# Designing a nanobody against a VapC toxin

The target is a VapC family toxin from a type II toxin-antitoxin system of Alienimonas chondri: MSGRTLIDASVLVAAFNARDPRHAACVRAVGQAASPALTTWPVLTEAFYLLRRYRGAVSKIIALVRKGDLSVEPPPPGFLDWYEAYAATYADREVDLADASLVRLAELRGVDTILTLDRKDFSVYRIGVTGAFRILPEDAD

The starting nanobody is: EVQLVESGGGVVQPGGSLRLSCVASRITFRRNAMAWYRQTPGNQRDWLATIWFPDITFYADSVKGRFTVSRDNAKNTVYLQMNSLRPEDTALYYCRDLINGYWGQGTLVTVSS

Modelled complex:
Amino acid sequence: MSGRTLIDASVLVAAFNARDPRHAACVRAVGQAASPALTTWPVLTEAFYLLRRYRGAVSKIIALVRKGDLSVEPPPPGFLDWYEAYAATYADREVDLADASLVRLAELRGVDTILTLDRKDFSVYRIGVTGAFRILPEDAD
Amino acid sequence: EVQLVESGGGVVQPGGSLRLSCVASRITFRRNAMAWYRQTPGNQRDWLATIWFPDITFYADSVKGRFTVSRDNAKNTVYLQMNSLRPEDTALYYCRDLINGYWGQGTLVTVSS
Repeated sequence: MSGRTLIDASVLVAAFNARDPRHAACVRAVGQAASPALTTWPVLTEAFYLLRRYRGAVSKIIALVRKGDLSVEPPPPGFLDWYEAYAATYADREVDLADASLVRLAELRGVDTILTLDRKDFSVYRIGVTGAFRILPEDAD
Repeated sequence: EVQLVESGGGVVQPGGSLRLSCVASRITFRRNAMAWYRQTPGNQRDWLATIWFPDITFYADSVKGRFTVSRDNAKNTVYLQMNSLRPEDTALYYCRDLINGYWGQGTLVTVSS
């Protein structure tokens, strides 16, 4: 009964910001996600900062977390050692801590589906050695 | 396992209203995330609306402002209130349990003069 879908800050922000040009696509992706959707504390921190000016958005996300439809997973033991090694394999880019937290969660939970608007980065990141993300929404780029 | 039964479908004139119900048997969760879909012949099921507890709702653009999803946890029931119905809303309507992935059998809505 574990969650089947990861969610990134970009989709959370767009789903709770009706003025975002990708709002409809992100709402469609969130509305169809298997419950609970999984995320991490670095992602939540980023989303809360980006939504700080949108009345009620943060409160709605808190309600989702409190009631279990959005599950915020803690970092596993040894996460920072893992992050340093993982980021080193991508010398041509800076691997964002929030992105890395989702990659590690995907690996540990055996999940490959992610809701993100950052297709360029998540199409490159590998889960474990060879795993690839299934990125939704498909047409939001 | 959760079993879902939709009801409330029927024939209605354009501009009319209907309220669909989805009753879950064998209650596993009082606060299940629930969704409504519809399907026309020859097409895939289209997502319409989702309700996450405690009434956080999401709507497809095609129905936003006309359809409202709600729940009554005491009755283990999710509703779809459909207003300002149009002929293109004619479809078989399904509810879905987003935790376990189960579908109901569907209830037919026909919008025609």

The site spans helical target residues, including F16, V27, V30, G31, L64 and K67, and the loop residues S35 and D69. The nanobody meets it through CDR2, framework residues Y37 and W47, and part of CDR3. Numbering runs sequentially along each chain, and residues belong to the binder unless marked as the target's.

Every structure here is computed rather than measured, and each effect comes from comparing how predicted interfaces score. Edits are made to the working design, the best so far, which begins as the starting nanobody.

## CDR2 and the target helices

What does R31L+W52A do to the complex?

Result: The pair is predicted to be strongly deleterious. W52 rests against target V30, L64 and D69, while R31 only grazes target K67; after the edits, the binder cannot be placed reliably. Losing the large ring is a likely cause, though the edits are not separated.

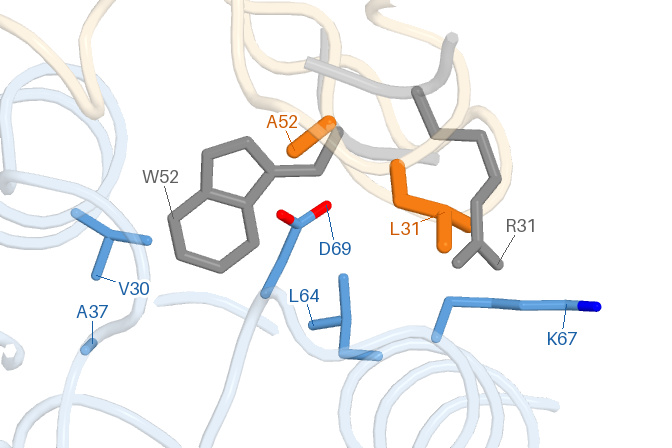
W52A+R31L is laid onto the earlier pose near target V30, L64, K67 and D69, with old side chains gray, new ones orange and target residues blue. These views use one predicted model apiece and draw its polar contacts as dashes; the discussion ignores those that don't recur across predictions.

How does I56T+Y59K fare?

Result: It comes out behind in the prediction. The smaller, polar T56 keeps target L64, loses target K60 and hydrogen-bonds to target K67, while position 59 stays peripheral. D55 gains a salt bridge to target K67, but F53 loses its contacts and F58 leaves target F16. The gains apparently fail to repay the losses.

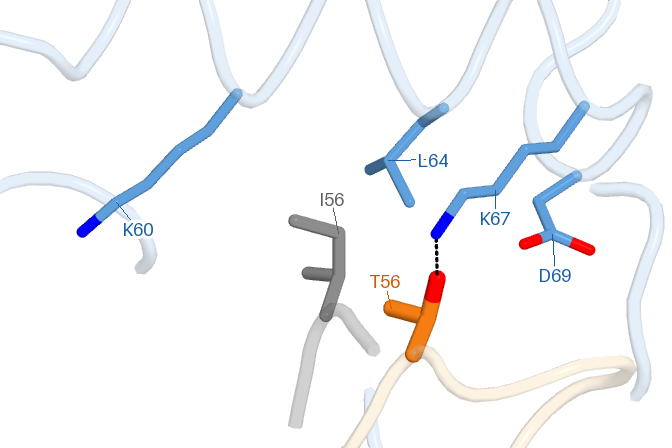
I56T is shown with target K60, L64, K67 and D69.

What about R31K+I56V?

Result: These edits are predicted to be harmful. V56, one carbon smaller, keeps target L64 and exchanges target K60 for F16, while K31 remains at the margin. Isoleucine may fill this spot better.

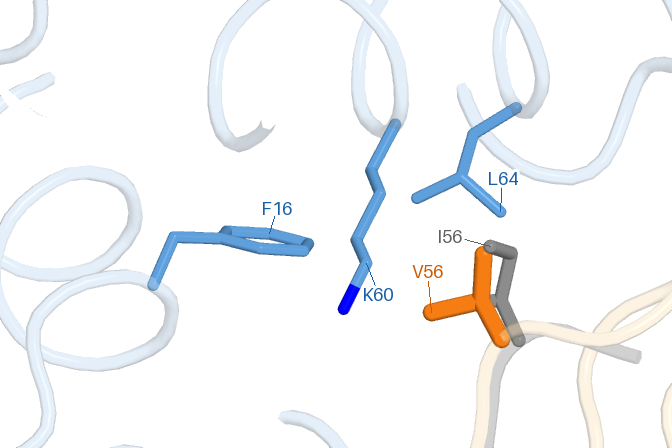
I56V appears beside target F16, K60 and L64.

What follows from T50I+N100S?

Result: The design falls far behind in the prediction. T50 hydrogen-bonds to the backbone of target G31, whereas I50 meets target A24 and V27 in a different pose. Position 100 has no stable contact either way, so suspicion falls on replacing threonine's hydroxyl with extra hydrocarbon.

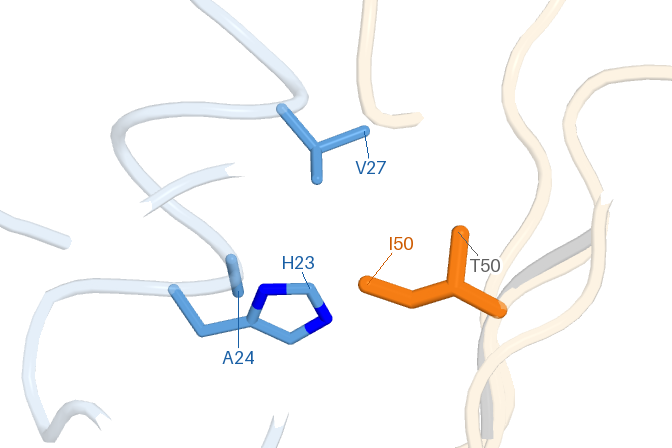
T50I is shown near target H23, A24 and V27, with the old binder laid onto the new pose.

## Around the target loops at S35 and D69

How does the complex respond to F29I+L98F?

Result: The pair is predicted to destabilize it severely. F29 has no lasting target contact, and L98 forms a backbone-to-backbone hydrogen bond with target S35. No dependable pose remains. A ring at 98 might crowd that bond, or I29 might reshape CDR1.

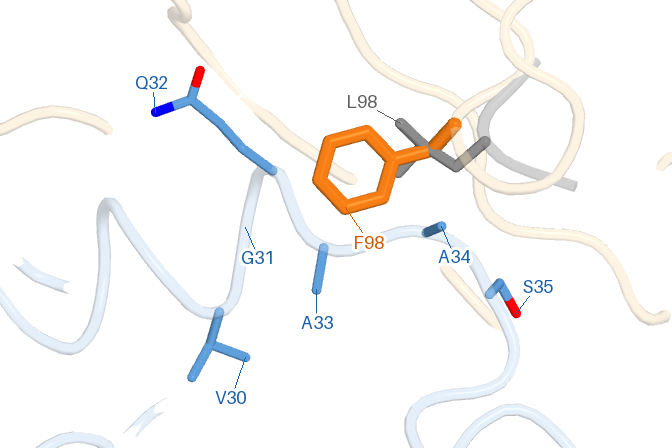
L98F is laid onto the earlier pose beside target V30 through S35.

What is the effect of F53G+I99V?

Result: It is predicted to be beneficial, and both edits enter the working design. G53 gives up the ring's contact with target K67 but keeps the backbone hydrogen bond to target D69. V99 only brushes target S35, where I99 sat snugly. These reduced contacts do not explain the gain.

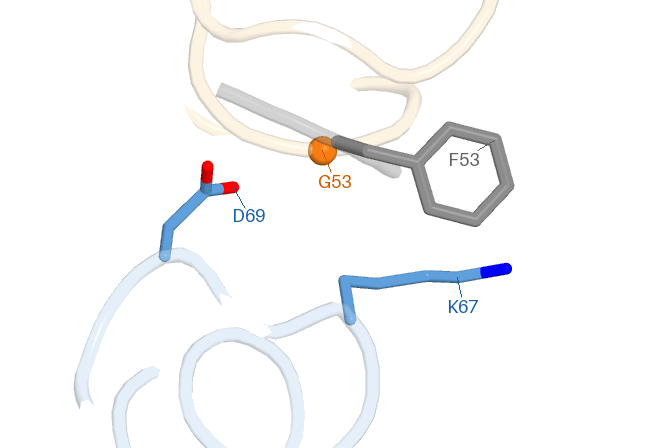
F53G is shown with target K67 and D69.

What happens with W52N alone?

Result: The edit is predicted to be very harmful. The binder has no reliable placement once a small amide replaces the ring lying on target V30, L64 and D69. This largely greasy patch appears to need a broad nonpolar partner.

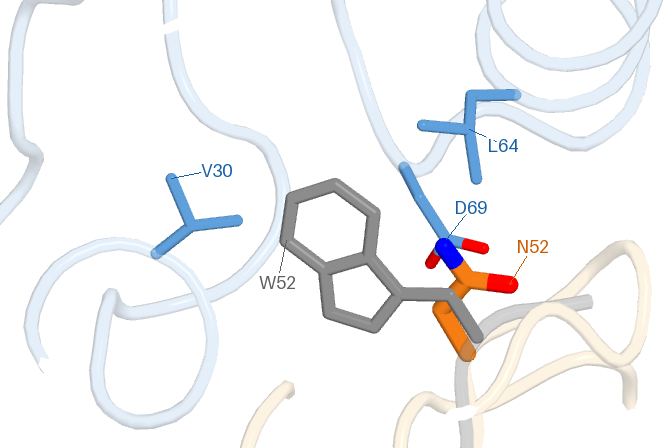
W52N is laid onto the earlier pose by target V30, L64 and D69.

Where does I56Q+Y59M land?

Result: It comes out far behind in the prediction. I56's packing against target K60 and L64 disappears, as does Y59's light touch on target V27. The pose shifts, and L98 loses its bond to target S35. Polar glutamine may be a poor match for the hydrocarbon that I56 covers.

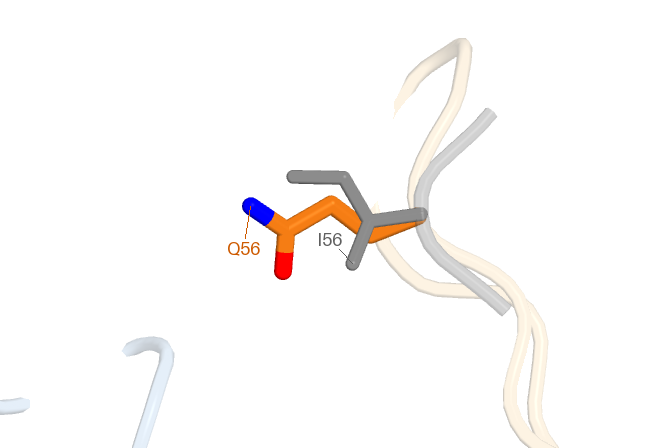
I56Q is shown with the old binder laid onto the new pose and no target residue near enough to draw.

Does A33L+Y59L change the picture?

Result: A large destabilization is predicted. Binder A33 skims target S35 and D69, and Y59 skims target V27; with the leucines, the pose becomes uncertain. There may be too little room at 33, although Y59L could also contribute.

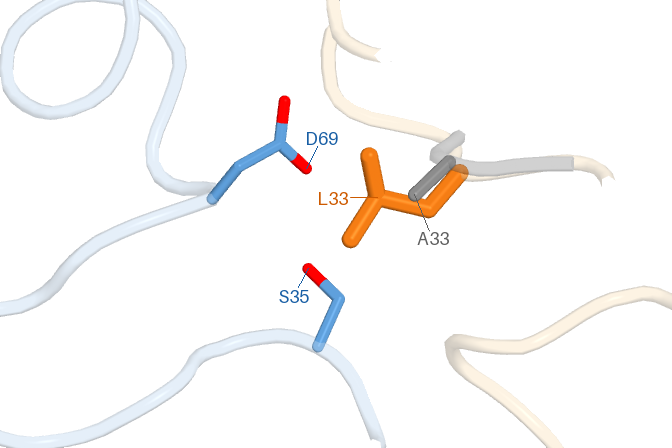
A33L is laid onto the earlier pose near target S35 and D69.

How does G53F+V99A compare?

Result: The combination is predicted to be strongly deleterious. The restored F53 keeps the backbone bond to target D69, and A99, like V99, just reaches target S35. The contacts leave this loss unexplained.

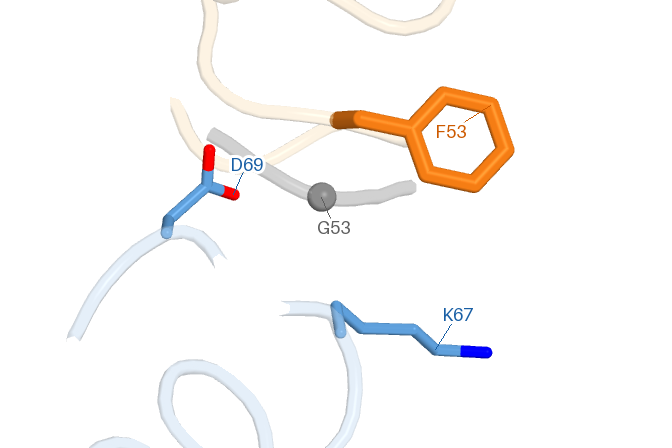
G53F appears with target K67 and D69.

What does R31K+A35F bring?

Result: The prediction puts it far behind. R31 lies near the like-charged target K67 and binder A35 grazes target G31, but the edited binder finds no convincing pose. Crowding by the new ring is plausible, though this design does not isolate it.

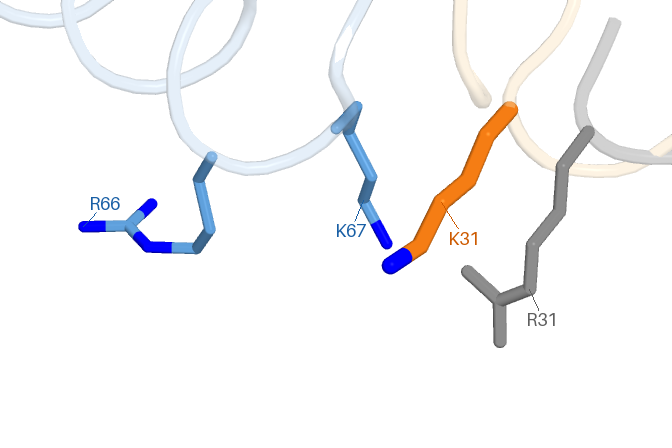
R31K is laid onto the earlier pose near target R66 and K67.

## The nonpolar surface around target V30

What does W52F do?

Result: It is predicted to stabilize the complex and joins the working design. F52 covers target V30, L64 and D69 as tryptophan does, although G53 loses its backbone bond to target D69. The smaller ring may fit more comfortably while keeping the flat face that alanine and asparagine lack.

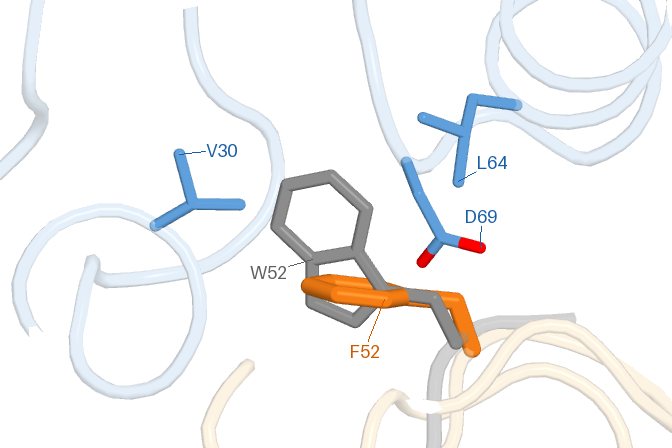
W52F is shown against target V30, L64 and D69.

And F58H?

Result: This edit is predicted to be highly harmful. F58 nestles among target A15, F16, V27 and V30, and with histidine the binder cannot be confidently positioned. All those neighbors are nonpolar, so a polar ring probably suits them poorly.

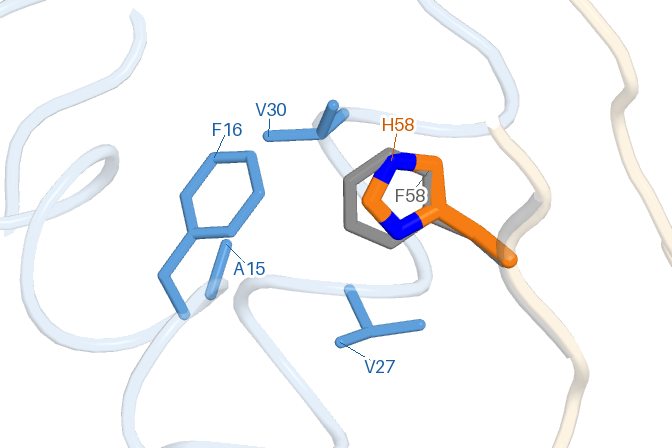
F58H is laid onto the earlier pose among target A15, F16, V27 and V30.

How does A33M+F52L turn out?

Result: It finishes far behind in the prediction. Binder A33 sits lightly by target S35 and D69, and F52 covers target V30 and L64; no trustworthy pose survives their replacement. Leucine may be no substitute for a ring, methionine may be too large, or both.

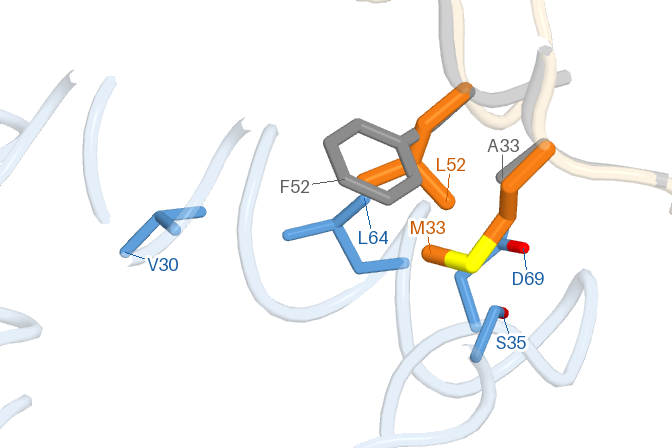
F52L+A33M is laid onto the earlier pose with target V30, S35, L64 and D69.

## Hydrogen-bonding sites at target G31, S35 and D69

What comes of R31Y+L98S?

Result: The pair is predicted to be neutral, and the working design stays unchanged. Position 31 remains marginal, and P54 loses contact with target K67. S98 preserves the bond to target S35, presumably because a backbone interaction does not need leucine's side chain.

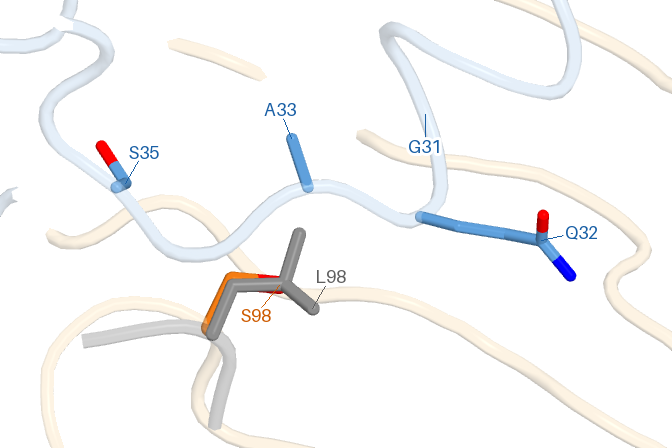
L98S is shown beside target G31, Q32, A33 and S35.

How does T50I+G53M fare?

Result: It is predicted to destabilize the complex greatly. The hydrogen bond to target G31 is lost and the binder sits differently, with I50 against target A24 and M53 against target L64 and D69. Both designs containing T50I change pose, which suggests that threonine helps set the orientation.

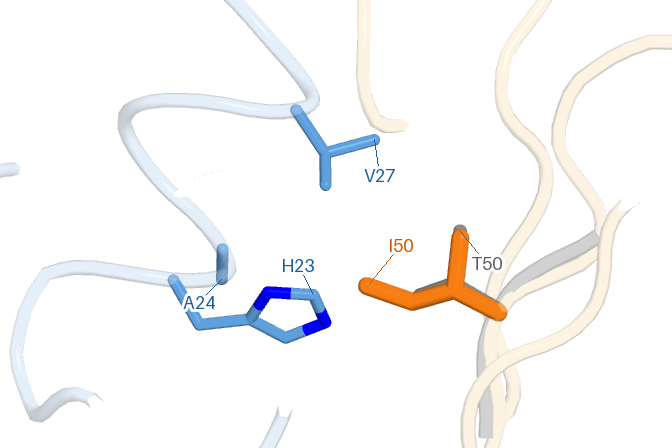
T50I appears near target H23, A24 and V27, with the old binder laid onto the new pose.

What about T50V+L98F?

Result: The prediction is strongly deleterious. T50 and L98 bond to the backbone of target G31 and S35 respectively, and the edited binder has no reliable pose. Valine has threonine's shape without its hydroxyl, but L98F also appears in an earlier large loss, so either could be responsible.

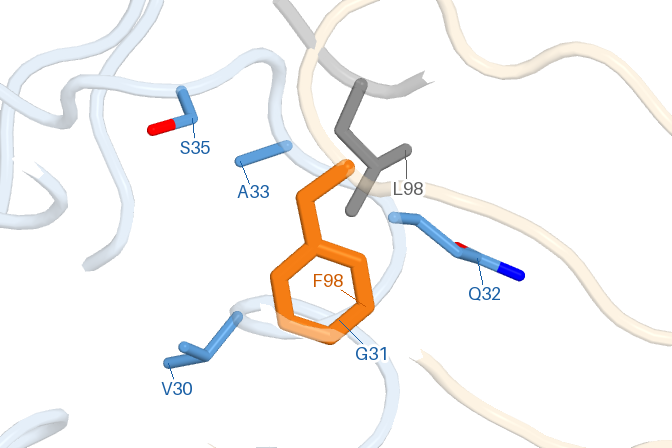
L98F is shown with target V30, G31, Q32, A33 and S35.

What is the effect of G53S+P54A?

Result: The pair comes out ahead in the prediction, and both edits are kept. Where G53 only skims the surface, S53 lies against target K67 and hydrogen-bonds to target D69 through backbone and side chain. A54 retains proline's contact with target K67, adds target A63 and L64, and makes its own backbone bond to target D69. Proline lacks a backbone NH, so its removal plausibly supplies a donor alongside serine's hydroxyl.

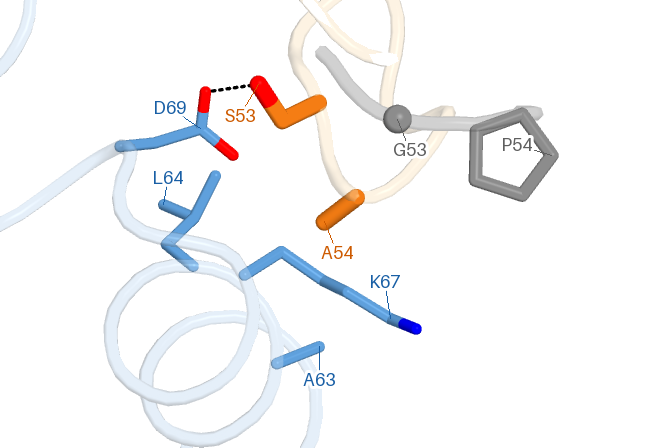
P54A+G53S is shown with target A63, L64, K67 and D69, with the old binder laid onto the new pose.

## The whole interface

The best design carries W52F+F53S+P54A+I99V and comes out far ahead of the start, with a confidently predicted interface: EVQLVESGGGVVQPGGSLRLSCVASRITFRRNAMAWYRQTPGNQRDWLATIFSADITFYADSVKGRFTVSRDNAKNTVYLQMNSLRPEDTALYYCRDLVNGYWGQGTLVTVSS

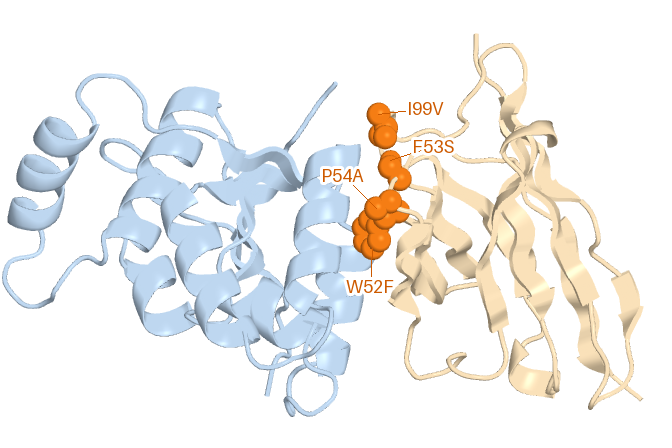
The final complex has the target in pale blue, the binder in pale orange and side chains that differ from the start as orange spheres.

The predictions favor nonpolar CDR2 side chains against the target helices: phenylalanine at 52 for target V30 and L64, isoleucine at 56 for target K60 and L64, and phenylalanine at 58 for the patch around target F16. Framework Y37 and W47 add contacts around target Q32, though no edit tests them.

They also favor hydrogen bonds around that core, from T50 to target G31, from the backbone at 98 to target S35, and from small residues at 53 and 54 to target D69.

They disfavor polar replacements at 52 and 58 most clearly. On the weaker evidence of paired edits, they also argue against a smaller or polar residue at 56, losing the hydroxyl at 50, and adding bulk at binder positions 33, 35 and 98.